Biochemist: The target is a bacterial DUF433 domain-containing protein, and the binder is a 91-residue minibinder.

Target sequence: MKREQVINRDPEILGGTPVFDGTRVPVQTLIDYLKAGESVDDFLDGFPSVSREQAEAFLQLALNSALAEGDARTA

Starting design: MSKLEKLIKEVLSKVYSIKKEIEEEKKKKGEKFDEEEIRTFKEMMELIEKTKKPEDILIILFSKRVLLKRYKKRFKNLRAEVAELIKKINQ

Structure prediction before any mutation:
């Protein structure tokens, strides 16, 4: 799944806050759920406009970004 | 003032009142908000201010409540109250 199929930024949606594409749900909300000890299933139940594929793709994108930065830190 | 602007101000006032109630309860116990709680209230209010659709307020309240687990019932009650206000706006 391509990045633009996962994340959308529209000034008319929460001032341009990054949301799951096709929704008004901030991508930060999934992170907030996980930080609070909730599951991806709990998040999807609370925000049914977001697909499992989108949530999982977002997490993979976040991991890939972190791994690229981590490589730069490894001495 | 538009109906949306009035709704935003009313919801921000309610969030602030809840924050003050909790702050006073913590003060009696010798406690303070931790940094995550402070940030969560700030982010919640900032997102509410950015709202251009009333329904987004419900998303914000539901989203941020997971970072305020100790006060989950209060934010569930607030969300229900805001849902009723939105129904009145939408008729």
């Amino acid at each position: 799944m391509k990045r633009e199929q996962v994340i959308n930024r529209d000034p008319e949606i929460l001032g341009g806050t990054p949301v799951f594409d096709g929704t008004r749900v901030p991508v930060q909300t999934l992170i907030d759920y996980l930080k609070a000890g909730e599951s991806v299933d709990d998040f999807l139940d609370g925000f049914p406009s977001v697909s499992r594929e989108q949530a999982e793709a977002f997490l993979q994108l976040a991991l890939n970004s972190a791994l690229a930065e981590g490589d730069a830190r490894t001495a | 003032m538009s109906k949306l602007e009035k709704l935003i101000k009313e919801v921000l006032s309610k969030v602030y009142s809840i924050k003050k109630e909790i702050e006073e309860e913590k003060k009696k116990k010798g406690e303070k908000f931790d940094e995550e709680e402070i940030r969560t209230f700030k982010e919640m209010m900032e997102l509410i201010e950015k709202t251009k659709k009333p329904e987004d307020i419900l998303i914000i309240l539901f989203s941020k409540r997971v970072l305020l687990k100790r006060y989950k019932k209060r934010f569930k009650n607030l969300r229900a109250e805001v849902a009723e206000l939105i129904k009145k706006i939408n008729q």

Structural biologist: Every structure and outcome here is computed, and none rests on a binding measurement.

Biochemist: What happens with two swaps in the binder, histidine in place of Lys50 and proline in place of Val66?

Structural biologist: That variant ranks far lower. In the starting design, Lys50 lies against the target's Leu14 and Gly15, while Val66, in the binder's third helix, meets the target's Asp32, Tyr33, Ala36 and Glu38. The variant has no reliable placement, so I can't describe new contacts or divide the blame.

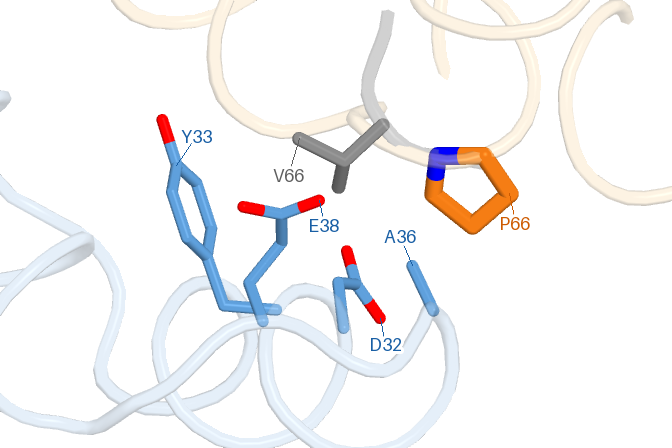
Proline in place of Val66, laid onto the earlier pose near the target's Asp32, Tyr33, Ala36 and Glu38, with the old side chain gray, the new one orange and target residues blue. Each close-up shows one of several predicted models, with close polar atoms joined by dashes; the text follows the consensus of the predictions, so the two can differ.

Biochemist: And methionine in place of the binder's Leu47?

Structural biologist: It ranks lower, with an uncertain pose. Leu47, in the second helix, only grazes the target's Leu14 and Thr17. Methionine is also hydrophobic, but longer and unbranched, so shape may matter here.

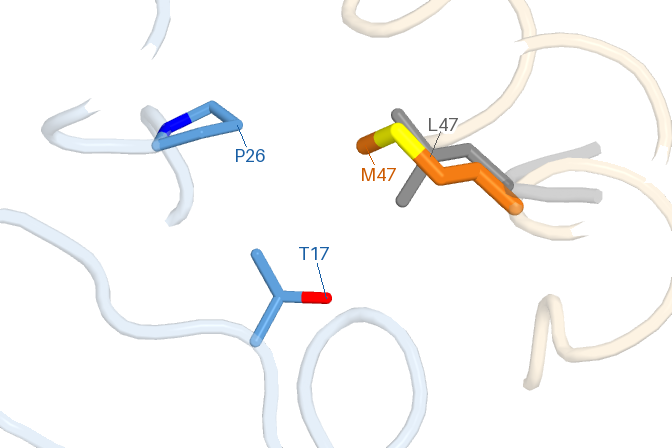
Methionine in place of Leu47, with the target's Thr17 and Pro26.

Biochemist: How about asparagine in place of Asp56, with histidine in place of Arg65?

Structural biologist: The pair ranks far lower and finds no convincing pose. In the binder's third helix, Asp56 touches the target's Leu14 and forms a salt bridge with its Arg24, while Arg65 brushes its Tyr33. Asparagine lacks the charge for that bridge, a plausible cost, though either swap could be responsible.

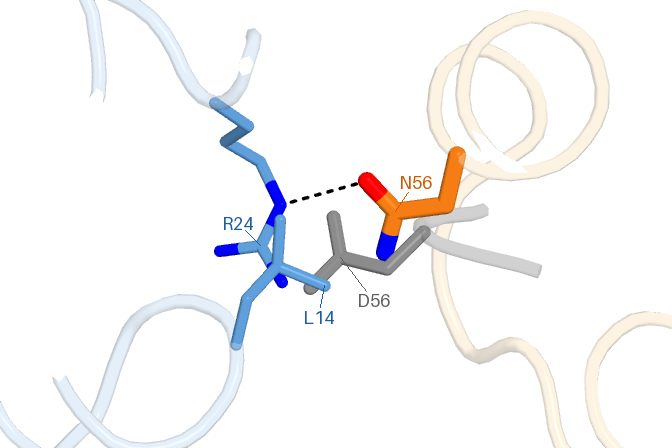
Asparagine in place of Asp56, with the target's Leu14 and Arg24.

Biochemist: Suppose the binder has glutamate in place of Lys3 and proline in place of Val66.

Structural biologist: This one ranks far higher and becomes the working design. Position 3, in the first helix, has no lasting target contact with either residue. Pro66 keeps valine's contacts with the target's Tyr33, Ala36 and Glu38, but not Asp32. The binder's Phe62 gains a backbone hydrogen bond to Tyr33, and its Arg65 a salt bridge with Glu38. Meanwhile, its Lys52 loses a salt bridge with the target's Glu12, and its Lys69 no longer rests against Ala36. Proline restricts the backbone and may reshape this end of the helix, but its effect can't be separated from glutamate's.

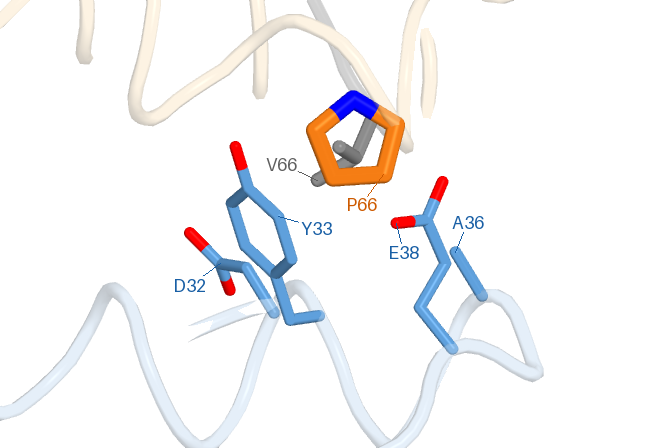
Proline in place of Val66, with the target's Asp32, Tyr33, Ala36 and Glu38.

Biochemist: On that working design, what about glutamine in place of Asp56 and alanine in place of Ile60?

Structural biologist: Together they rank far lower, and the placement is unreliable. Both original residues touch the target's Leu14. Glutamine gives up the charge that pairs with the target's Arg24, and alanine offers much less hydrophobic surface. Either loss could matter.

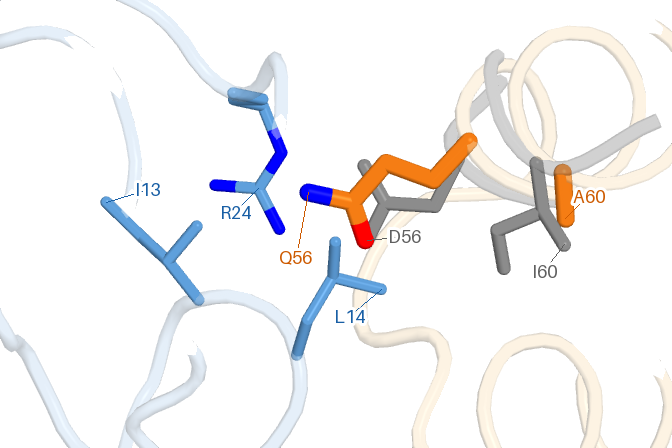
Glutamine in place of Asp56 and alanine in place of Ile60, laid onto the earlier pose near the target's Ile13, Leu14 and Arg24.

Biochemist: What does histidine in place of Lys50 do alone?

Structural biologist: It ranks far lower. Lysine reaches from the binder's second helix to the target's Leu14 and Gly15, whereas histidine holds no lasting contact. The binder's Leu47 also loses its hold on the target's Thr17. Lysine's long, flexible chain probably lies along this loop in a way a short ring can't. This swap may also account for the earlier result when it accompanied proline.

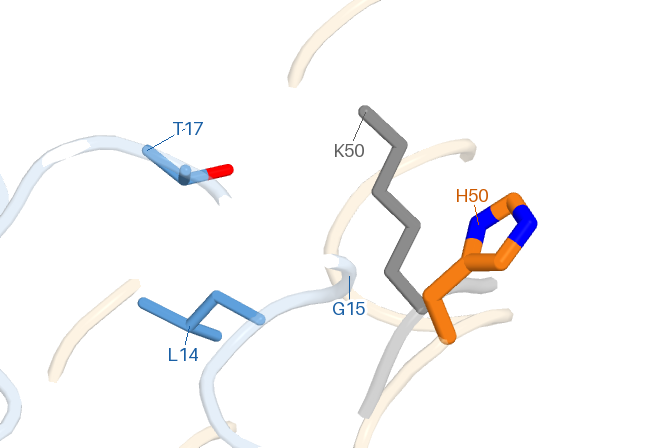
Histidine in place of Lys50, with the target's Leu14, Gly15 and Thr17.

Biochemist: Take lysine in place of Phe62, plus asparagine in place of Tyr71.

Structural biologist: The variant ranks lower. Phe62 sits against the target's Gly46 and Phe47. Lysine still touches Phe47, keeps the backbone hydrogen bond to the target's Tyr33 and adds a hydrogen bond to Gly46's backbone. The binder's Arg65 gains contact with the target's Tyr33, Ala36 and Glu38, but Pro66 leaves Tyr33 and Leu67 leaves the target's Asp32. An aromatic ring may suit Phe47 better, although the loop swap at 71 could contribute even without a steady target contact.

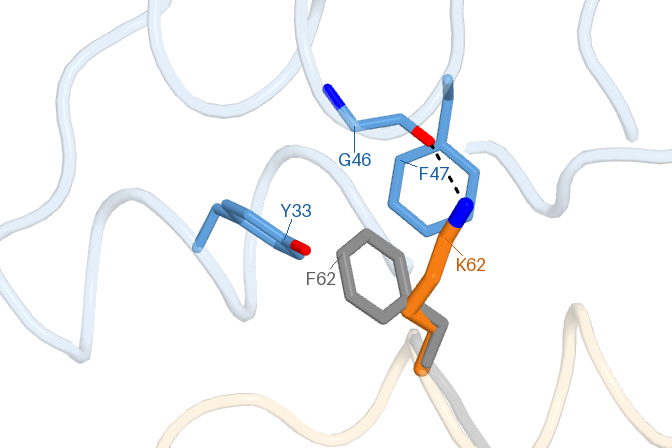
Lysine in place of Phe62, with the target's Tyr33, Gly46 and Phe47.

Biochemist: And lysine in place of Leu47, with arginine in place of Ile59?

Structural biologist: That combination ranks far lower, with no dependable pose. Leu47 normally meets the target's Thr17, and Ile59, in the third helix, lies against its Arg24. Both swaps put charge on a hydrophobic position, and Arg59 might repel Arg24, but their effects aren't separable.

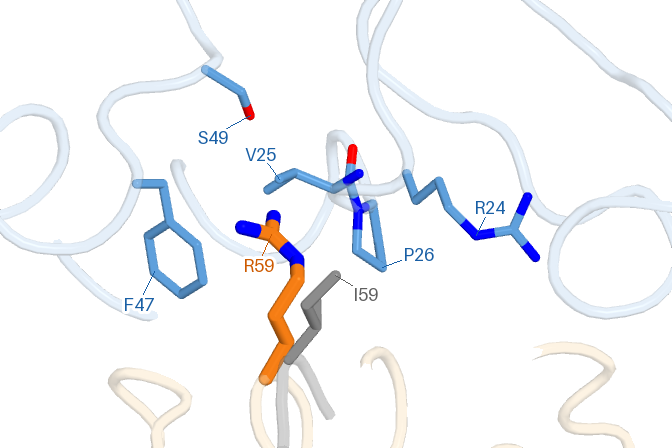
Arginine in place of Ile59, laid onto the earlier pose near the target's Arg24, Val25, Pro26, Phe47 and Ser49.

Biochemist: How does valine in place of Ile59 fare?

Structural biologist: It ranks lower. Isoleucine's firm contact with the target's Arg24 gives way to glancing ones with Arg24, Val25, Pro26 and Phe47. Valine is one carbon smaller, and probably fills the space less well.

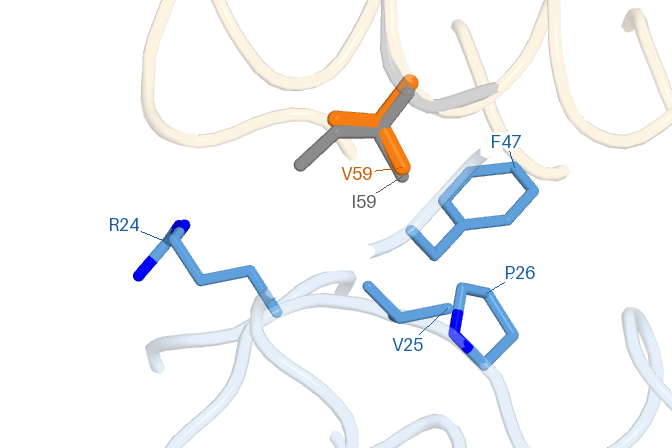
Valine in place of Ile59, with the target's Arg24, Val25, Pro26 and Phe47.

Biochemist: What about glutamine in place of Leu47?

Structural biologist: Far lower is where it ranks, and its pose is uncertain. A polar amide replaces the branched hydrocarbon beside the target's Thr17. Given the methionine result, this position seems sensitive to both shape and polarity, perhaps partly through the binder's own folding.

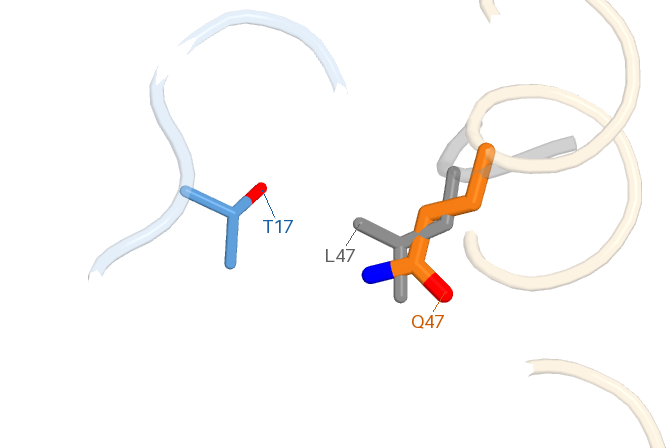
Glutamine in place of Leu47, with the target's Thr17.

Biochemist: And threonine in place of Leu47, alongside lysine in place of Asp56?

Structural biologist: This variant ranks far lower and can't be placed with confidence. Threonine is smaller and more polar than the leucine touching the target's Thr17, and lysine reverses the charge facing its Arg24. Either might unsettle the interface.

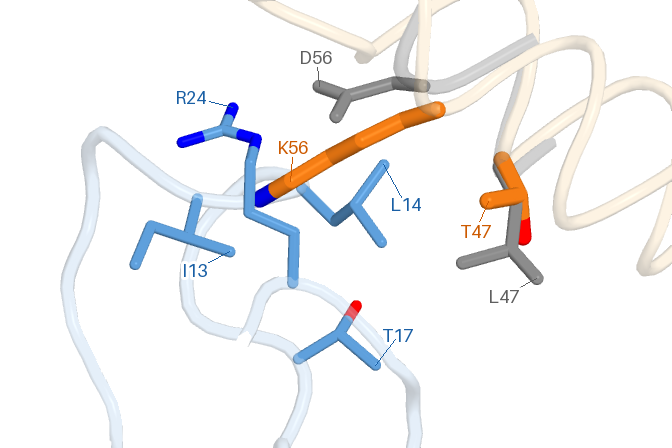
Lysine in place of Asp56 and threonine in place of Leu47, laid onto the earlier pose near the target's Ile13, Leu14, Thr17 and Arg24.

Biochemist: What comes of phenylalanine in place of Lys53, with serine in place of Asp56?

Structural biologist: They rank far lower, again without a trustworthy pose. Lys53, in a binder loop, lies against the target's Arg24 despite their like charges. Phenylalanine removes that repulsion, but serine can't keep the salt bridge with Arg24. Every replacement of Asp56 so far accompanies a large drop, which suggests it matters, though it never changes alone.

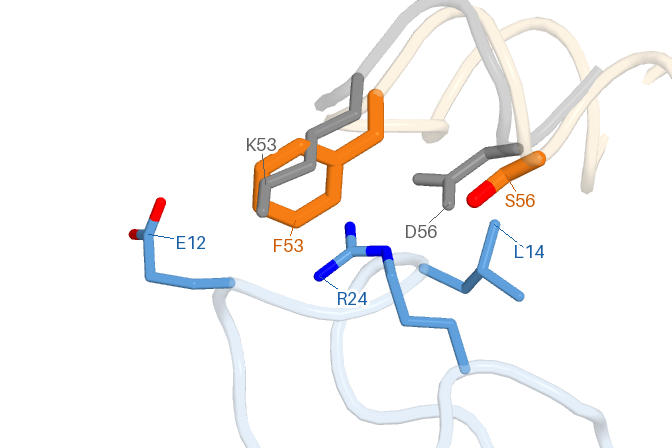
Phenylalanine in place of Lys53 and serine in place of Asp56, laid onto the earlier pose near the target's Glu12, Leu14 and Arg24.

Biochemist: How about glutamate in place of Lys53?

Structural biologist: It ranks lower. Glutamate stays against the target's Arg24 and turns the like-charge encounter into a salt bridge, so the contacts don't explain the drop. An attractive charge pair evidently doesn't guarantee a better prediction.

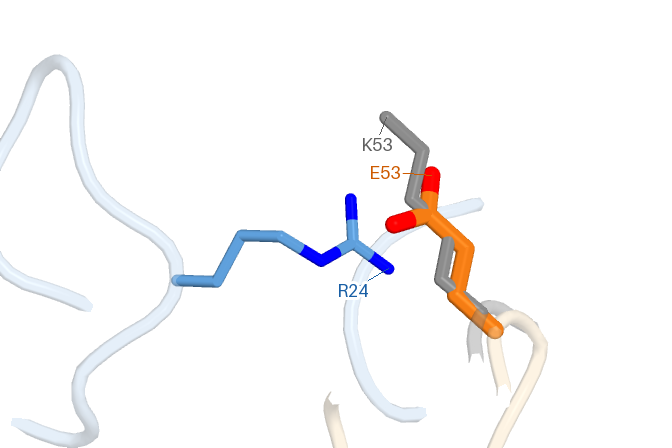
Glutamate in place of Lys53, with the target's Arg24.

Biochemist: And tyrosine in place of Arg65?

Structural biologist: That ranks far lower. Tyrosine settles against the target's Tyr33 and Glu38, but arginine's salt bridge with Glu38 is gone. The likely reading is that ring contacts can't make up for the positive charge here.

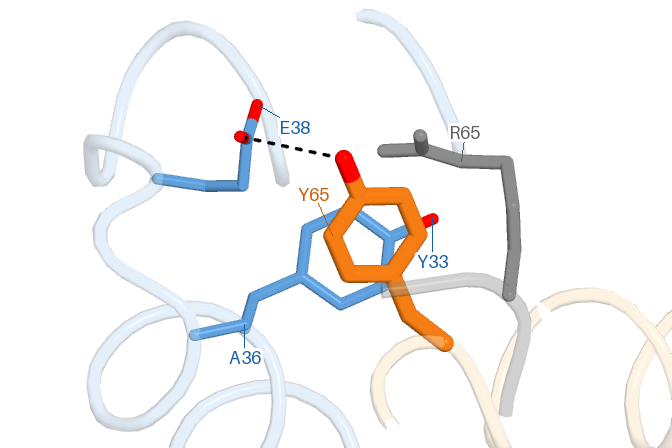
Tyrosine in place of Arg65, with the target's Tyr33, Ala36 and Glu38.

Biochemist: What happens with alanine in place of Thr51?

Structural biologist: The variant ranks higher and takes over as the working design. Either residue in this binder loop only skims the target's Leu14. Elsewhere, the binder's Ser63 regains a hydrogen bond to the target's Thr29 seen in the starting design, while Phe62 loses contact with the target's Gly46. The smaller side chain may let the binder settle differently, an indirect effect.

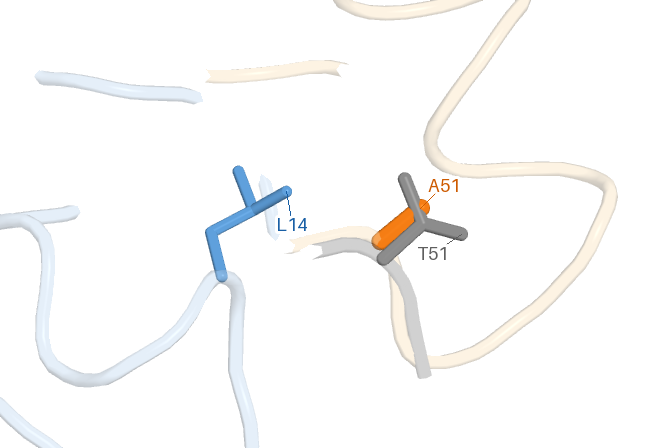
Alanine in place of Thr51, with the target's Leu14.

Biochemist: And from there, arginine in place of Lys53?

Structural biologist: It ranks about level, so lysine stays. Arginine also lies against the target's Arg24 with a like charge nearby, so the two long, basic side chains appear interchangeable.

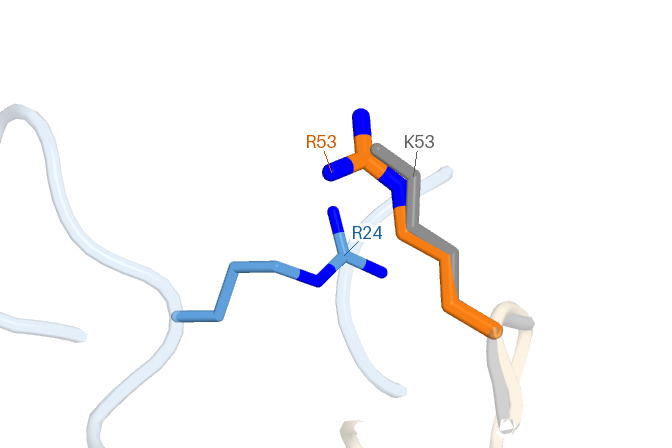
Arginine in place of Lys53, with the target's Arg24.

Biochemist: Which design comes out best overall?

Structural biologist: The one with glutamate in place of Lys3, alanine in place of Thr51 and proline in place of Val66. It ranks far higher than the start, and its interface is predicted with confidence.

Final design: MSELEKLIKEVLSKVYSIKKEIEEEKKKKGEKFDEEEIRTFKEMMELIEKAKKPEDILIILFSKRPLLKRYKKRFKNLRAEVAELIKKINQ

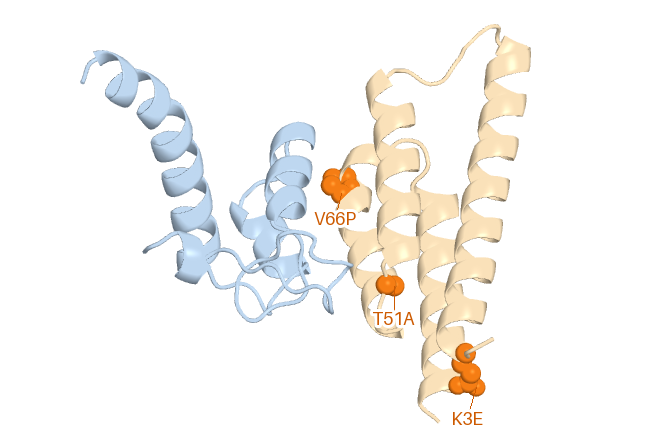
The whole final complex, with the target pale blue, the binder pale orange and side chains that differ from the start as orange spheres.

Biochemist: So what does this target want from a binder?

Structural biologist: Along the target's Leu14 to Thr17 loop, the predictions favor leucine at binder position 47, a long lysine at 50 and a small alanine at 51. At the target's Arg24, they favor a full-sized isoleucine at 59 and lysine or arginine at 53. Acidic Asp56 and hydrophobic Ile60 look worth keeping, though that evidence comes from paired swaps.

At the target's Glu38, the predictions favor a positive arginine at binder position 65. Nearby, the best design sets Pro66 against the target's Tyr33 and Ala36, aromatic Phe62 against its Phe47 and Ser63 at its Thr29. Pro66 shares its credit with Glu3, and the case for Phe62 also rests on a paired swap.

The predictions argue against polar residues or methionine at binder position 47, histidine at 50, glutamate at 53, shrinking 59, and giving up the salt bridges from 65 and, probably, 56.